Nanobody variants against a Treponema DUF3887 domain-containing protein

Target, the DUF3887 domain-containing protein from Treponema: MKPLKIFFLFVSFVLLWSCKPKETSETFHIPFLKEKAEEIIFMINDKDWEGIRNLSTEEFKKNLDEEFINVNTKIFFEPAGKYLYTKEAYFLETKDKNSGEVIGVVIVKVGYENKTLCYTFNFAKDTKLIGFFLK

Starting nanobody, numbered sequentially rather than by an antibody scheme: EVQLVESGGGLVQAGGSLRLSCAASGFTDSIILMDWYRQAPGKQRVVVASIADDGNTVYSNSVKGRFTISRDNAKNTVYLQMNSLKPEDTAVYYCAATTVAGEYGLPRRYWGQGTQVTVSS

Predicted structure:
Amino acid sequence: MKPLKIFFLFVSFVLLWSCKPKETSETFHIPFLKEKAEEIIFMINDKDWEGIRNLSTEEFKKNLDEEFINVNTKIFFEPAGKYLYTKEAYFLETKDKNSGEVIGVVIVKVGYENKTLCYTFNFAKDTKLIGFFLK
Amino acid sequence: EVQLVESGGGLVQAGGSLRLSCAASGFTDSIILMDWYRQAPGKQRVVVASIADDGNTVYSNSVKGRFTISRDNAKNTVYLQMNSLKPEDTAVYYCAATTVAGEYGLPRRYWGQGTQVTVSS
């Protein structure tokens, strides 16, 4: 009796290997936005909200107020515990359905002591932060 | 059309109780967070209690132990049970919701019109 089932598992592994989509954009410099997203995660870990405001549009800067910060840190961030490592970063491009503007989206999975958080950062064409959330 | 409708406010004596409700309707995006805020006369609007879609809750220090936020997902409704009410709890209470379109869309924040709570001594 031949162990042909081992070969099936290898084929499944190859399919997972080839499922990663190619990231492209004619509007955004993807490596630059991924670097910005990591920088913002370090600012979140350090509670450097002023640093995040300085990277943001004037509109989003106004939304980075005590209410937004308090809710996002207490519900999602603080239960995660200490930062451990950044896992992966992904890029996609979309349009905001309300404004029609092109948005660069960077998604980052970050390992913390108690859970993995998934950060989603939204960037305008000028590379300023226009929104984010984590969960 | 998205809508948040608060109810259950009114006049109550100090030490009494009220239960506020906030019914959410018309939302097609996922609601990841619902909150109660309050605004006393001449003051800024401040958060009272929050509940996430995973059931986690947070309270302001001024209401811990007296107020309880809860959510009925079948009715798409959030509640604020307010016990041991004090005159300083007098305010307009607002419901808020935060949504995300799909998995990666921009967060959006929506507000109700508010319900008055008056606590007399």
């Amino acid at each position: 009796m031949k162990p042909l089932k081992i070969f099936f598992l290898f084929v499944s592994f190859v399919l997972l290997w080839s499922c990663k989509p190619k990231e492209t954009s004619e509007t955004f410099h993807i490596p630059f936005l991924k670097e910005k997203a990591e920088e913002i995660i370090f600012m979140i870990n350090d509670k450097d909200w002023e640093g995040i405001r300085n990277l943001s549009t004037e509109e989003f800067k106004k939304n980075l107020d005590e209410e937004f910060i308090n809710v996002n840190t207490k519900i999602f961030f603080e239960p995660a515990g200490k930062y451990l490592y950044t896992k992966e970063a992904y890029f996609l491009e979309t349009k905001d359905k309300n404004s029609g503007e092109v948005i660069g989206v960077v998604i980052v999975k970050v390992g913390y002591e108690n859970k993995t958080l998934c950060y989603t950062f939204n960037f305008a064409k000028d590379t300023k932060l226009i929104g984010f959330f984590l969960k | 059309e998205v809508q948040l409708v608060e109810s259950g406010g009114g006049l109550v004596q100090a030490g009494g109780s009220l239960r506020l409700s906030c019914a959410a309707s018309g939302f097609t995006d996922s609601i990841i967070l619902m909150d109660w805020y309050r605004q006393a006369p001449g003051k800024q609007r401040v958060v009272v209690a929050s509940i996430a879609d995973d059931g986690n809750t947070v309270y302001s220090n001024s209401v811990k132990g007296r107020f309880t936020i809860s959510r009925d997902n079948a009715k798409n409704t959030v509640y604020l049970q307010m016990n041991s009410l004090k005159p300083e709890d007098t305010a307009v209470y607002y419901c808020a919701a935060t949504t995300v379109a799909g998995e990666y869309g921009l967060p959006r924040r929506y507000w109700g019109q508010g319900t008055q709570v008056t606590v007399s001594s």

None of these binders has been made or tested; all structures and binding outcomes are computed predictions.

1. What happens to predicted affinity when R108E is introduced into the starting nanobody, our first template? Result: It falls. Arg108, in the binder's CDR3, lightly touches target Asp96 and Asn98, and the glutamate variant has no reliable pose. A negative charge near Asp96 is probably repelled. The template, meaning the best design so far, stays the same.

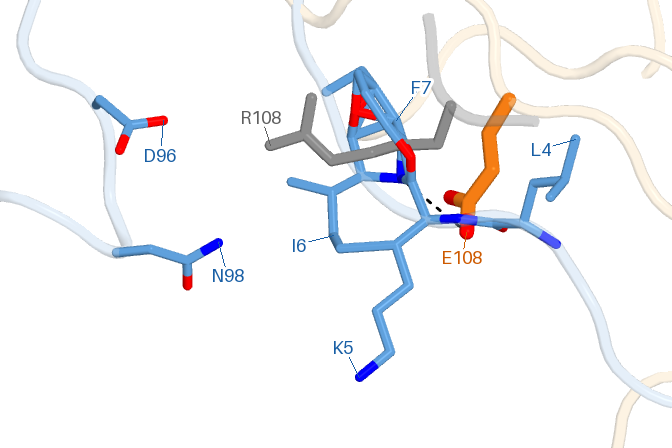
R108E is shown with the old side chain gray, the new one orange, and target residues, including Asp96 and Asn98, blue. In every panel, a dashed line is a polar contact in that particular model; some don't hold up in repeat predictions, and the text doesn't count them.

2. Should V100I+P107K be considered a downgrade from the template? Result: Yes, a large predicted downgrade. Val100 and Pro107 in CDR3 both rest against target Phe133, and the variant cannot be placed with confidence. Lysine may loosen the loop and bring charge to a nonpolar contact, or isoleucine may crowd the ring.

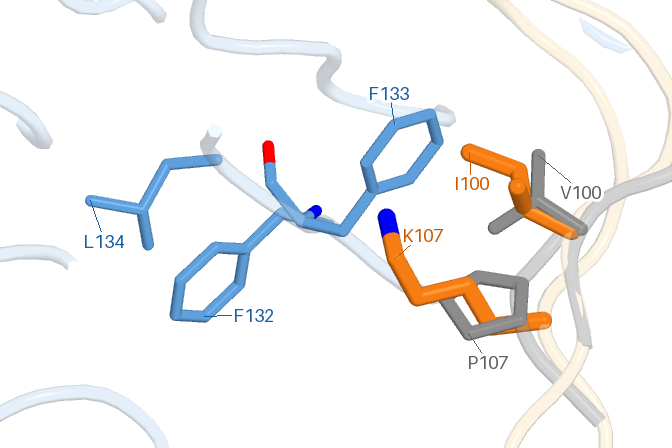
V100I+P107K is laid onto the template's pose beside target Phe132, Phe133 and Leu134.

3. Is V100L+G105W favourable for binding the target? Result: No, it is predicted to be strongly unfavourable. In CDR3, Val100 lies against target Phe133, while Gly105 grazes that ring and target Asn122. No dependable pose emerges afterwards. Tryptophan may not fit where glycine sits, though leucine could share the blame.

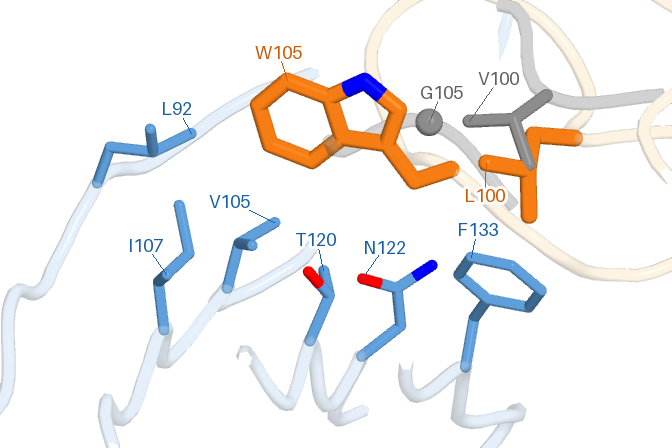
V100L+G105W is shown with target residues including Thr120, Asn122 and Phe133.

4. How does modelled affinity respond to L33S+S50D? Result: It falls sharply. Leu33 in CDR1 meets target Val71, and Ser50 in CDR2 just reaches target Val71 and Ile75. The variant's placement is uncertain. Removing a hydrophobic side chain and adding a charge both seem poorly suited to this nonpolar helical surface.

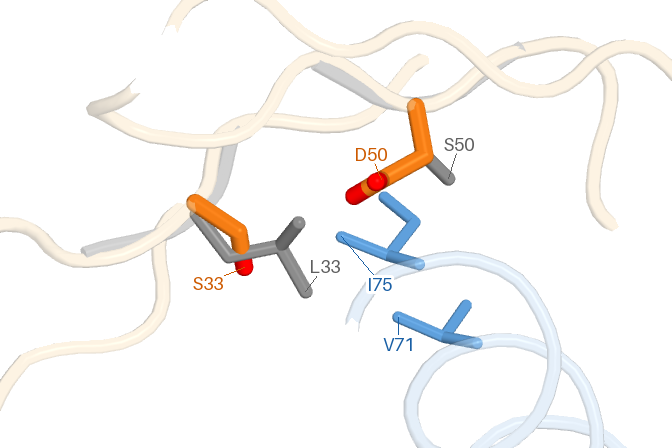
L33S+S50D is overlaid on the template's pose next to target Val71 and Ile75.

5. Is the A52T variant a step down from the template? Result: No, it is a predicted upgrade and becomes the template. Ala52 in CDR2 contacts target Ile75 and Phe76, whereas threonine keeps only Ile75. The pose shifts, however, and Ile32 in CDR1 gains contact with target Phe133. The benefit may come from the larger, branched threonine reseating the binder.

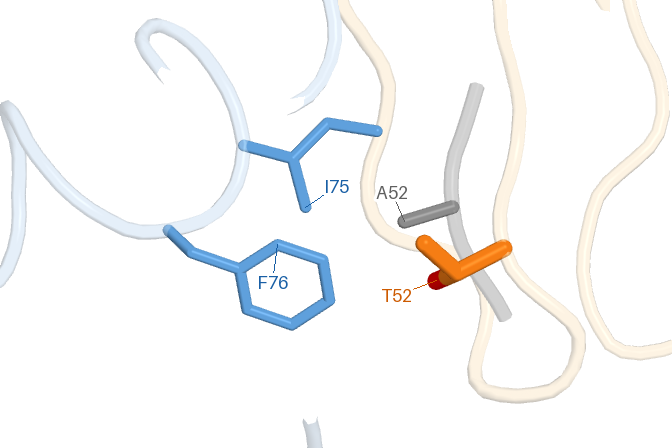
A52T is shown beside target Ile75 and Phe76.

6. Would you expect V58S+A101S to favour binding? Result: Yes, the prediction is favourable, and both changes enter the template. Serine at CDR2 position 58 keeps valine's contacts with target Lys74 and Ile75, while serine at CDR3 position 101 touches target Lys97 more lightly than alanine does. Small polar groups may suit these lysine-bearing edges, but the contacts do not clearly explain the gain.

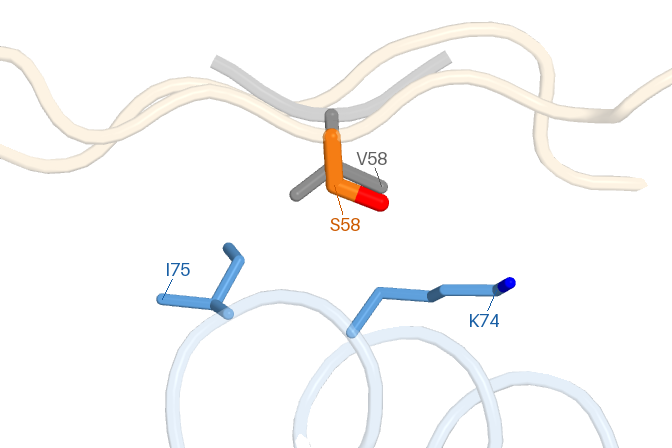
V58S is shown beside target Lys74 and Ile75.

7. What does L33Q+G105S do to predicted affinity? Result: It drops steeply. In this template, binder Leu33 skims target Val71 and Ile75, and binder Gly105 skims target Asn122 and Phe133. The variant lacks a trustworthy pose. Glutamine may be too polar for the helix, and serine may disturb a loop shape that needs glycine.

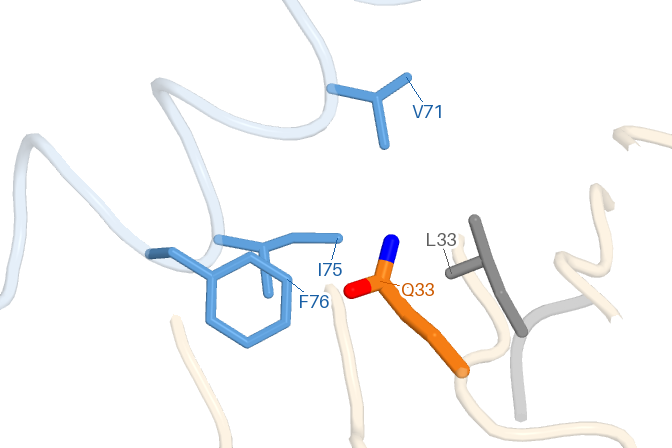
L33Q is shown with target Val71, Ile75 and Phe76.

8. Does L33M+S101A count as a downgrade? Result: No, it is a computed upgrade and the new template. Met33 in CDR1 settles against target Val71 and Ile75, which leucine only brushes. Position 101 returns to alanine, still in faint contact with target Lys97. Methionine's longer, flexible nonpolar chain plausibly fills the gap to the helix, although neither change is tried alone.

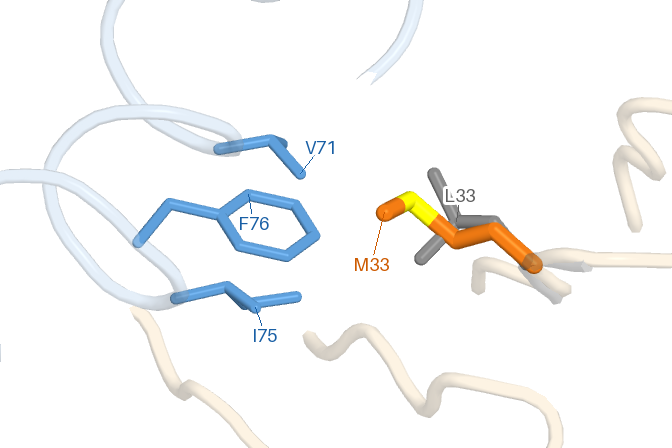
L33M is shown with target Val71, Ile75 and Phe76.

9. Is E103F a favourable change for binding? Result: No, it is modelled as highly unfavourable. Glu103 in CDR3 makes only glancing contact with target Phe133 and Lys135, yet the variant has no convincing pose. Such light contacts hardly explain the loss, though longer-range attraction between glutamate and Lys135 may matter.

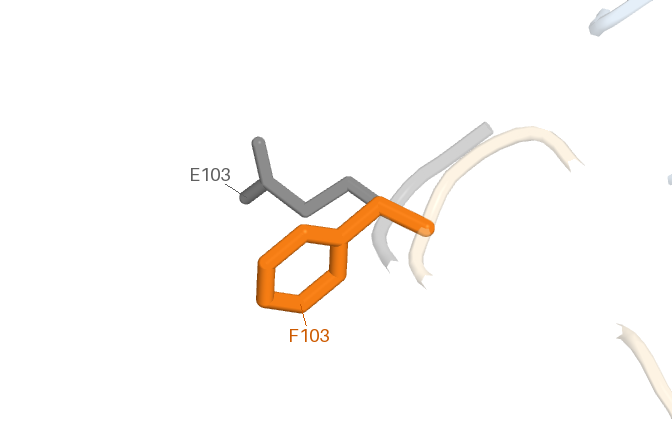
E103F is shown with no target residue close enough to be drawn.

10. Where does predicted affinity go with V100W+P107F? Result: Far down. Binder Val100 and Pro107 both press on target Phe133, and with aromatic replacements the binding position is unresolved. Aromatic rings can stack, but they need room, and this part of CDR3 probably fits only compact side chains.

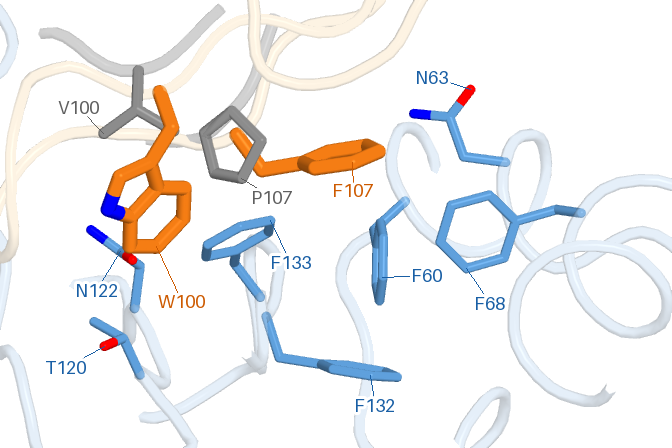
V100W+P107F is shown with target residues including Phe68, Phe132 and Phe133.

11. Should S50M+Y104V rank below the template? Result: Yes, far below in predicted binding. Tyr104 in CDR3 lies across target strand residues Leu92, Ile107 and Thr120 and makes a backbone hydrogen bond to target Asn122. Binder Ser50 sits at the fringe of target Val71 and Ile75. No secure pose remains, perhaps because valine covers too little of the strands or methionine crowds the helix.

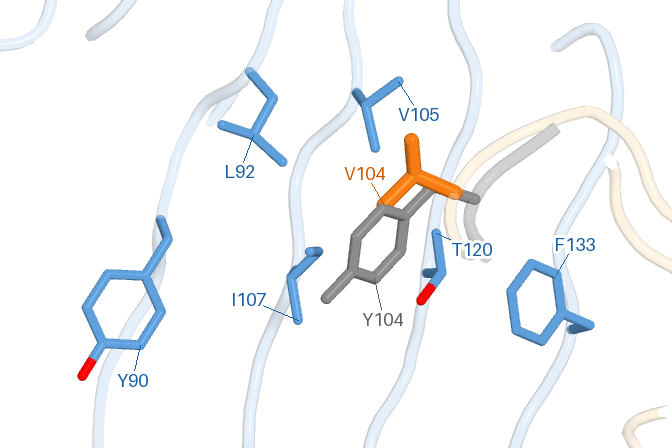
Y104V is shown with target residues including Leu92, Ile107 and Thr120.

12. Does S50L+Y104L help the binder hold the target? Result: No, it is predicted to be very unfavourable. The same helix and strand contacts are at stake, and again the complex cannot be modelled reliably. Leucine is hydrophobic but lacks tyrosine's broad, flat ring, and at binder position 50 it may be too bulky.

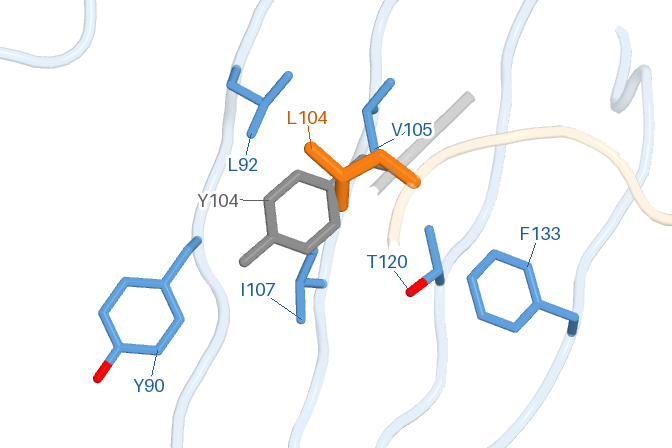
Y104L is shown with target residues including Leu92, Ile107 and Thr120.

13. What happens to computed affinity with Y104W+R108N? Result: It falls a long way. Binder Tyr104 covers the target strands, and in this template binder Arg108 forms a salt bridge with target Asp96 and leans on Asn98. The variant finds no clear pose. Neutral asparagine cannot form that bridge, and tryptophan may overfill the tyrosine's site.

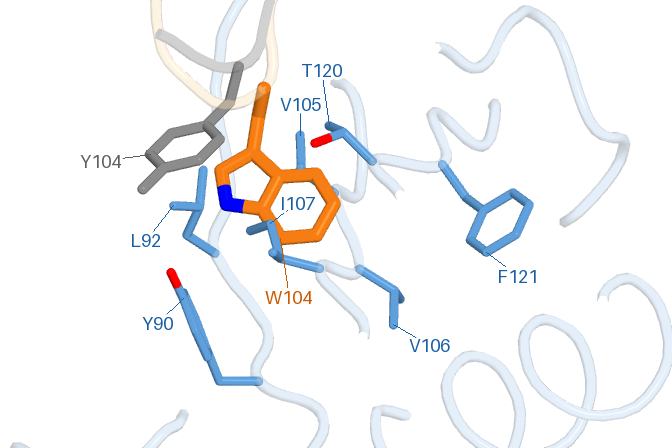
Y104W is laid onto the template's pose among target residues including Leu92, Ile107 and Thr120.

14. Is S58V+R108E a downgrade from the template? Result: Yes, a large one in the prediction. Binder Ser58 contacts target Lys74 and Ile75, and binder Arg108 pairs with target Asp96; the variant's contacts are uncertain. Since R108E alone hurts in variant 1, charge repulsion is a likely contributor, and restoring valine may add to the cost.

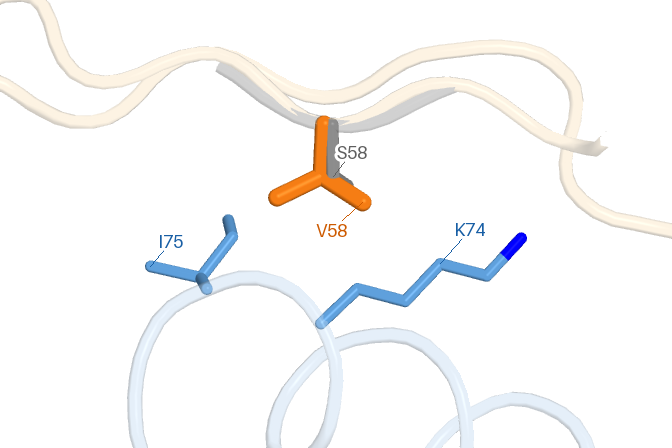
S58V is overlaid on the template's pose beside target Lys74 and Ile75.

15. Could Y104N+L106I be favourable for binding? Result: No, predicted binding is much weaker. Alongside Tyr104 on the strands, Leu106 in CDR3 nestles against target Asn122 and Ile130. The altered binder has no well-defined placement. Small, polar asparagine probably gives up the ring's hydrophobic contact, while isoleucine branches closer to the backbone and may fit differently.

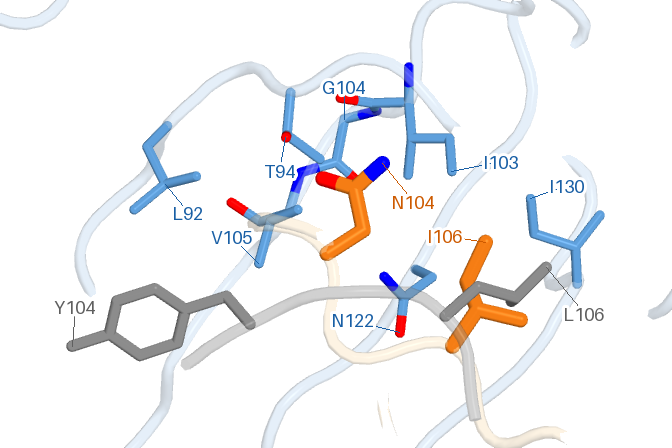
Y104N+L106I is laid onto the template's pose near target residues including Leu92, Asn122 and Ile130.

16. How does expected affinity move with S50W+P107N? Result: It falls heavily. Binder Ser50 lies just within reach of target Val71 and Ile75, and binder Pro107 sits against target Phe133. No credible pose follows the changes. Tryptophan may collide with the helix, and asparagine lacks proline's rigid, nonpolar ring.

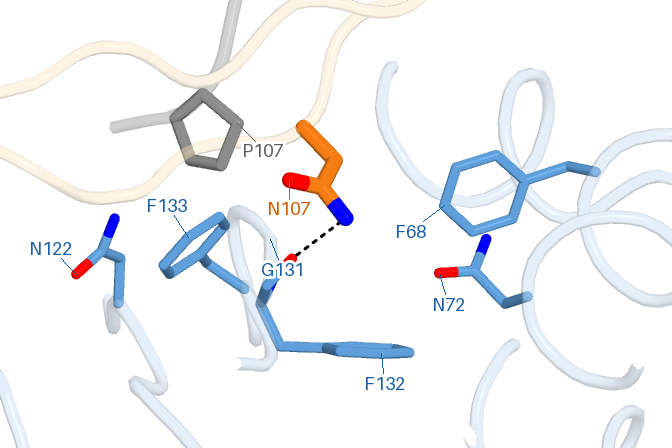
P107N is shown with target residues including Asn122, Phe132 and Phe133.

17. Would you call I32L+S58Q a downgrade? Result: Yes, a large predicted downgrade. Leu32 in CDR1 keeps isoleucine's contact with target Phe133 and adds Lys135, while Gln58 in CDR2, like serine, meets target Lys74 and Ile75. Elsewhere, framework Val46 loses contact with target Glu67. These modest differences do not account for so large a drop.

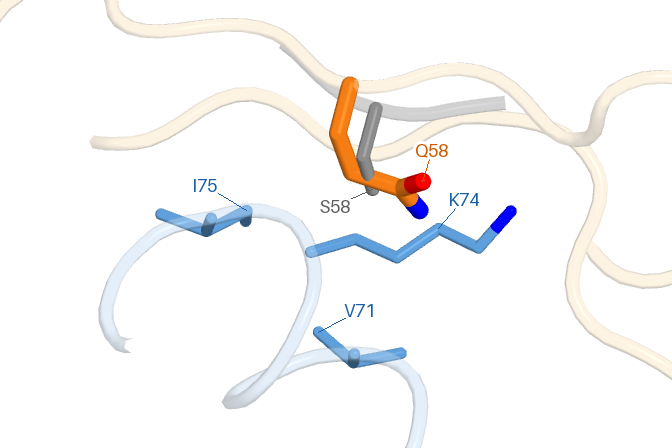
S58Q is shown with target Val71, Lys74 and Ile75.

18. Is D29K a favourable change for binding the target? Result: No, it is computed to be strongly unfavourable. Asp29 in CDR1 forms a salt bridge with target Lys97, and the lysine variant cannot be positioned with any assurance. The likely reason is that an attractive pair becomes two positive charges facing each other.

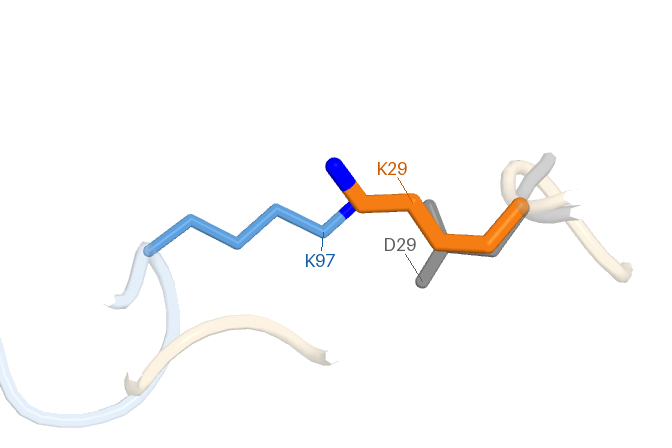
D29K is overlaid on the template's pose beside target Lys97.

The best design overall is variant 8, which differs from the start by L33M+A52T+V58S: EVQLVESGGGLVQAGGSLRLSCAASGFTDSIIMMDWYRQAPGKQRVVVASITDDGNTSYSNSVKGRFTISRDNAKNTVYLQMNSLKPEDTAVYYCAATTVAGEYGLPRRYWGQGTQVTVSS

Its predicted binding is far better than the starting nanobody's, and its interface is modelled with moderate confidence.

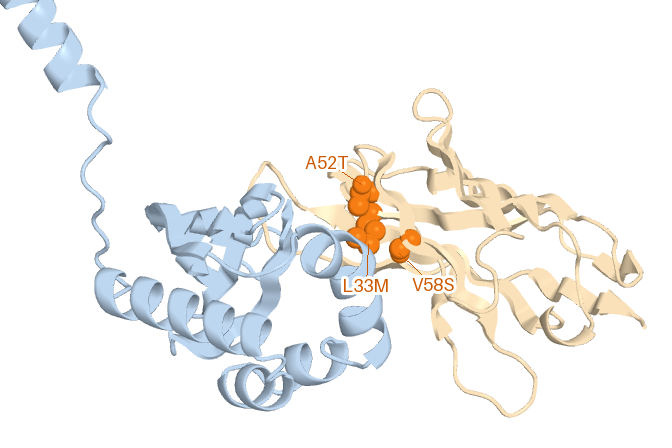
The whole final complex is shown with the target pale blue, the binder pale orange, and the side chains changed by L33M+A52T+V58S as orange spheres.

Along the target helix bearing Val71, Lys74 and Ile75, the predictions favour a flexible nonpolar methionine at binder position 33, threonine at 52 and a small serine at 58. Only the threonine's benefit is seen in isolation. The binder's framework supports this region through Tyr37, Val46 and Val47 against target Glu67, with backbone hydrogen bonds from binder Val47 to Glu67 and from binder Tyr59 to target Lys74.

On the target's strands, they favour keeping the binder's aromatic Tyr104 and nonpolar Leu106, with Ile32, Val100 and Pro107 gathered around target Phe133. At the target's loop, they favour complementary charges: binder Asp29 opposite Lys97, and binder Arg108 opposite Asp96.

The clearest changes to avoid, each predicted to weaken binding alone, are charge reversal at binder position 29 or 108 and phenylalanine in place of Glu103. Paired changes, where blame is less certain, also argue against polar residues at 33, larger or charged ones at 50, extra bulk at 100 or 105, and replacing Tyr104 or Pro107.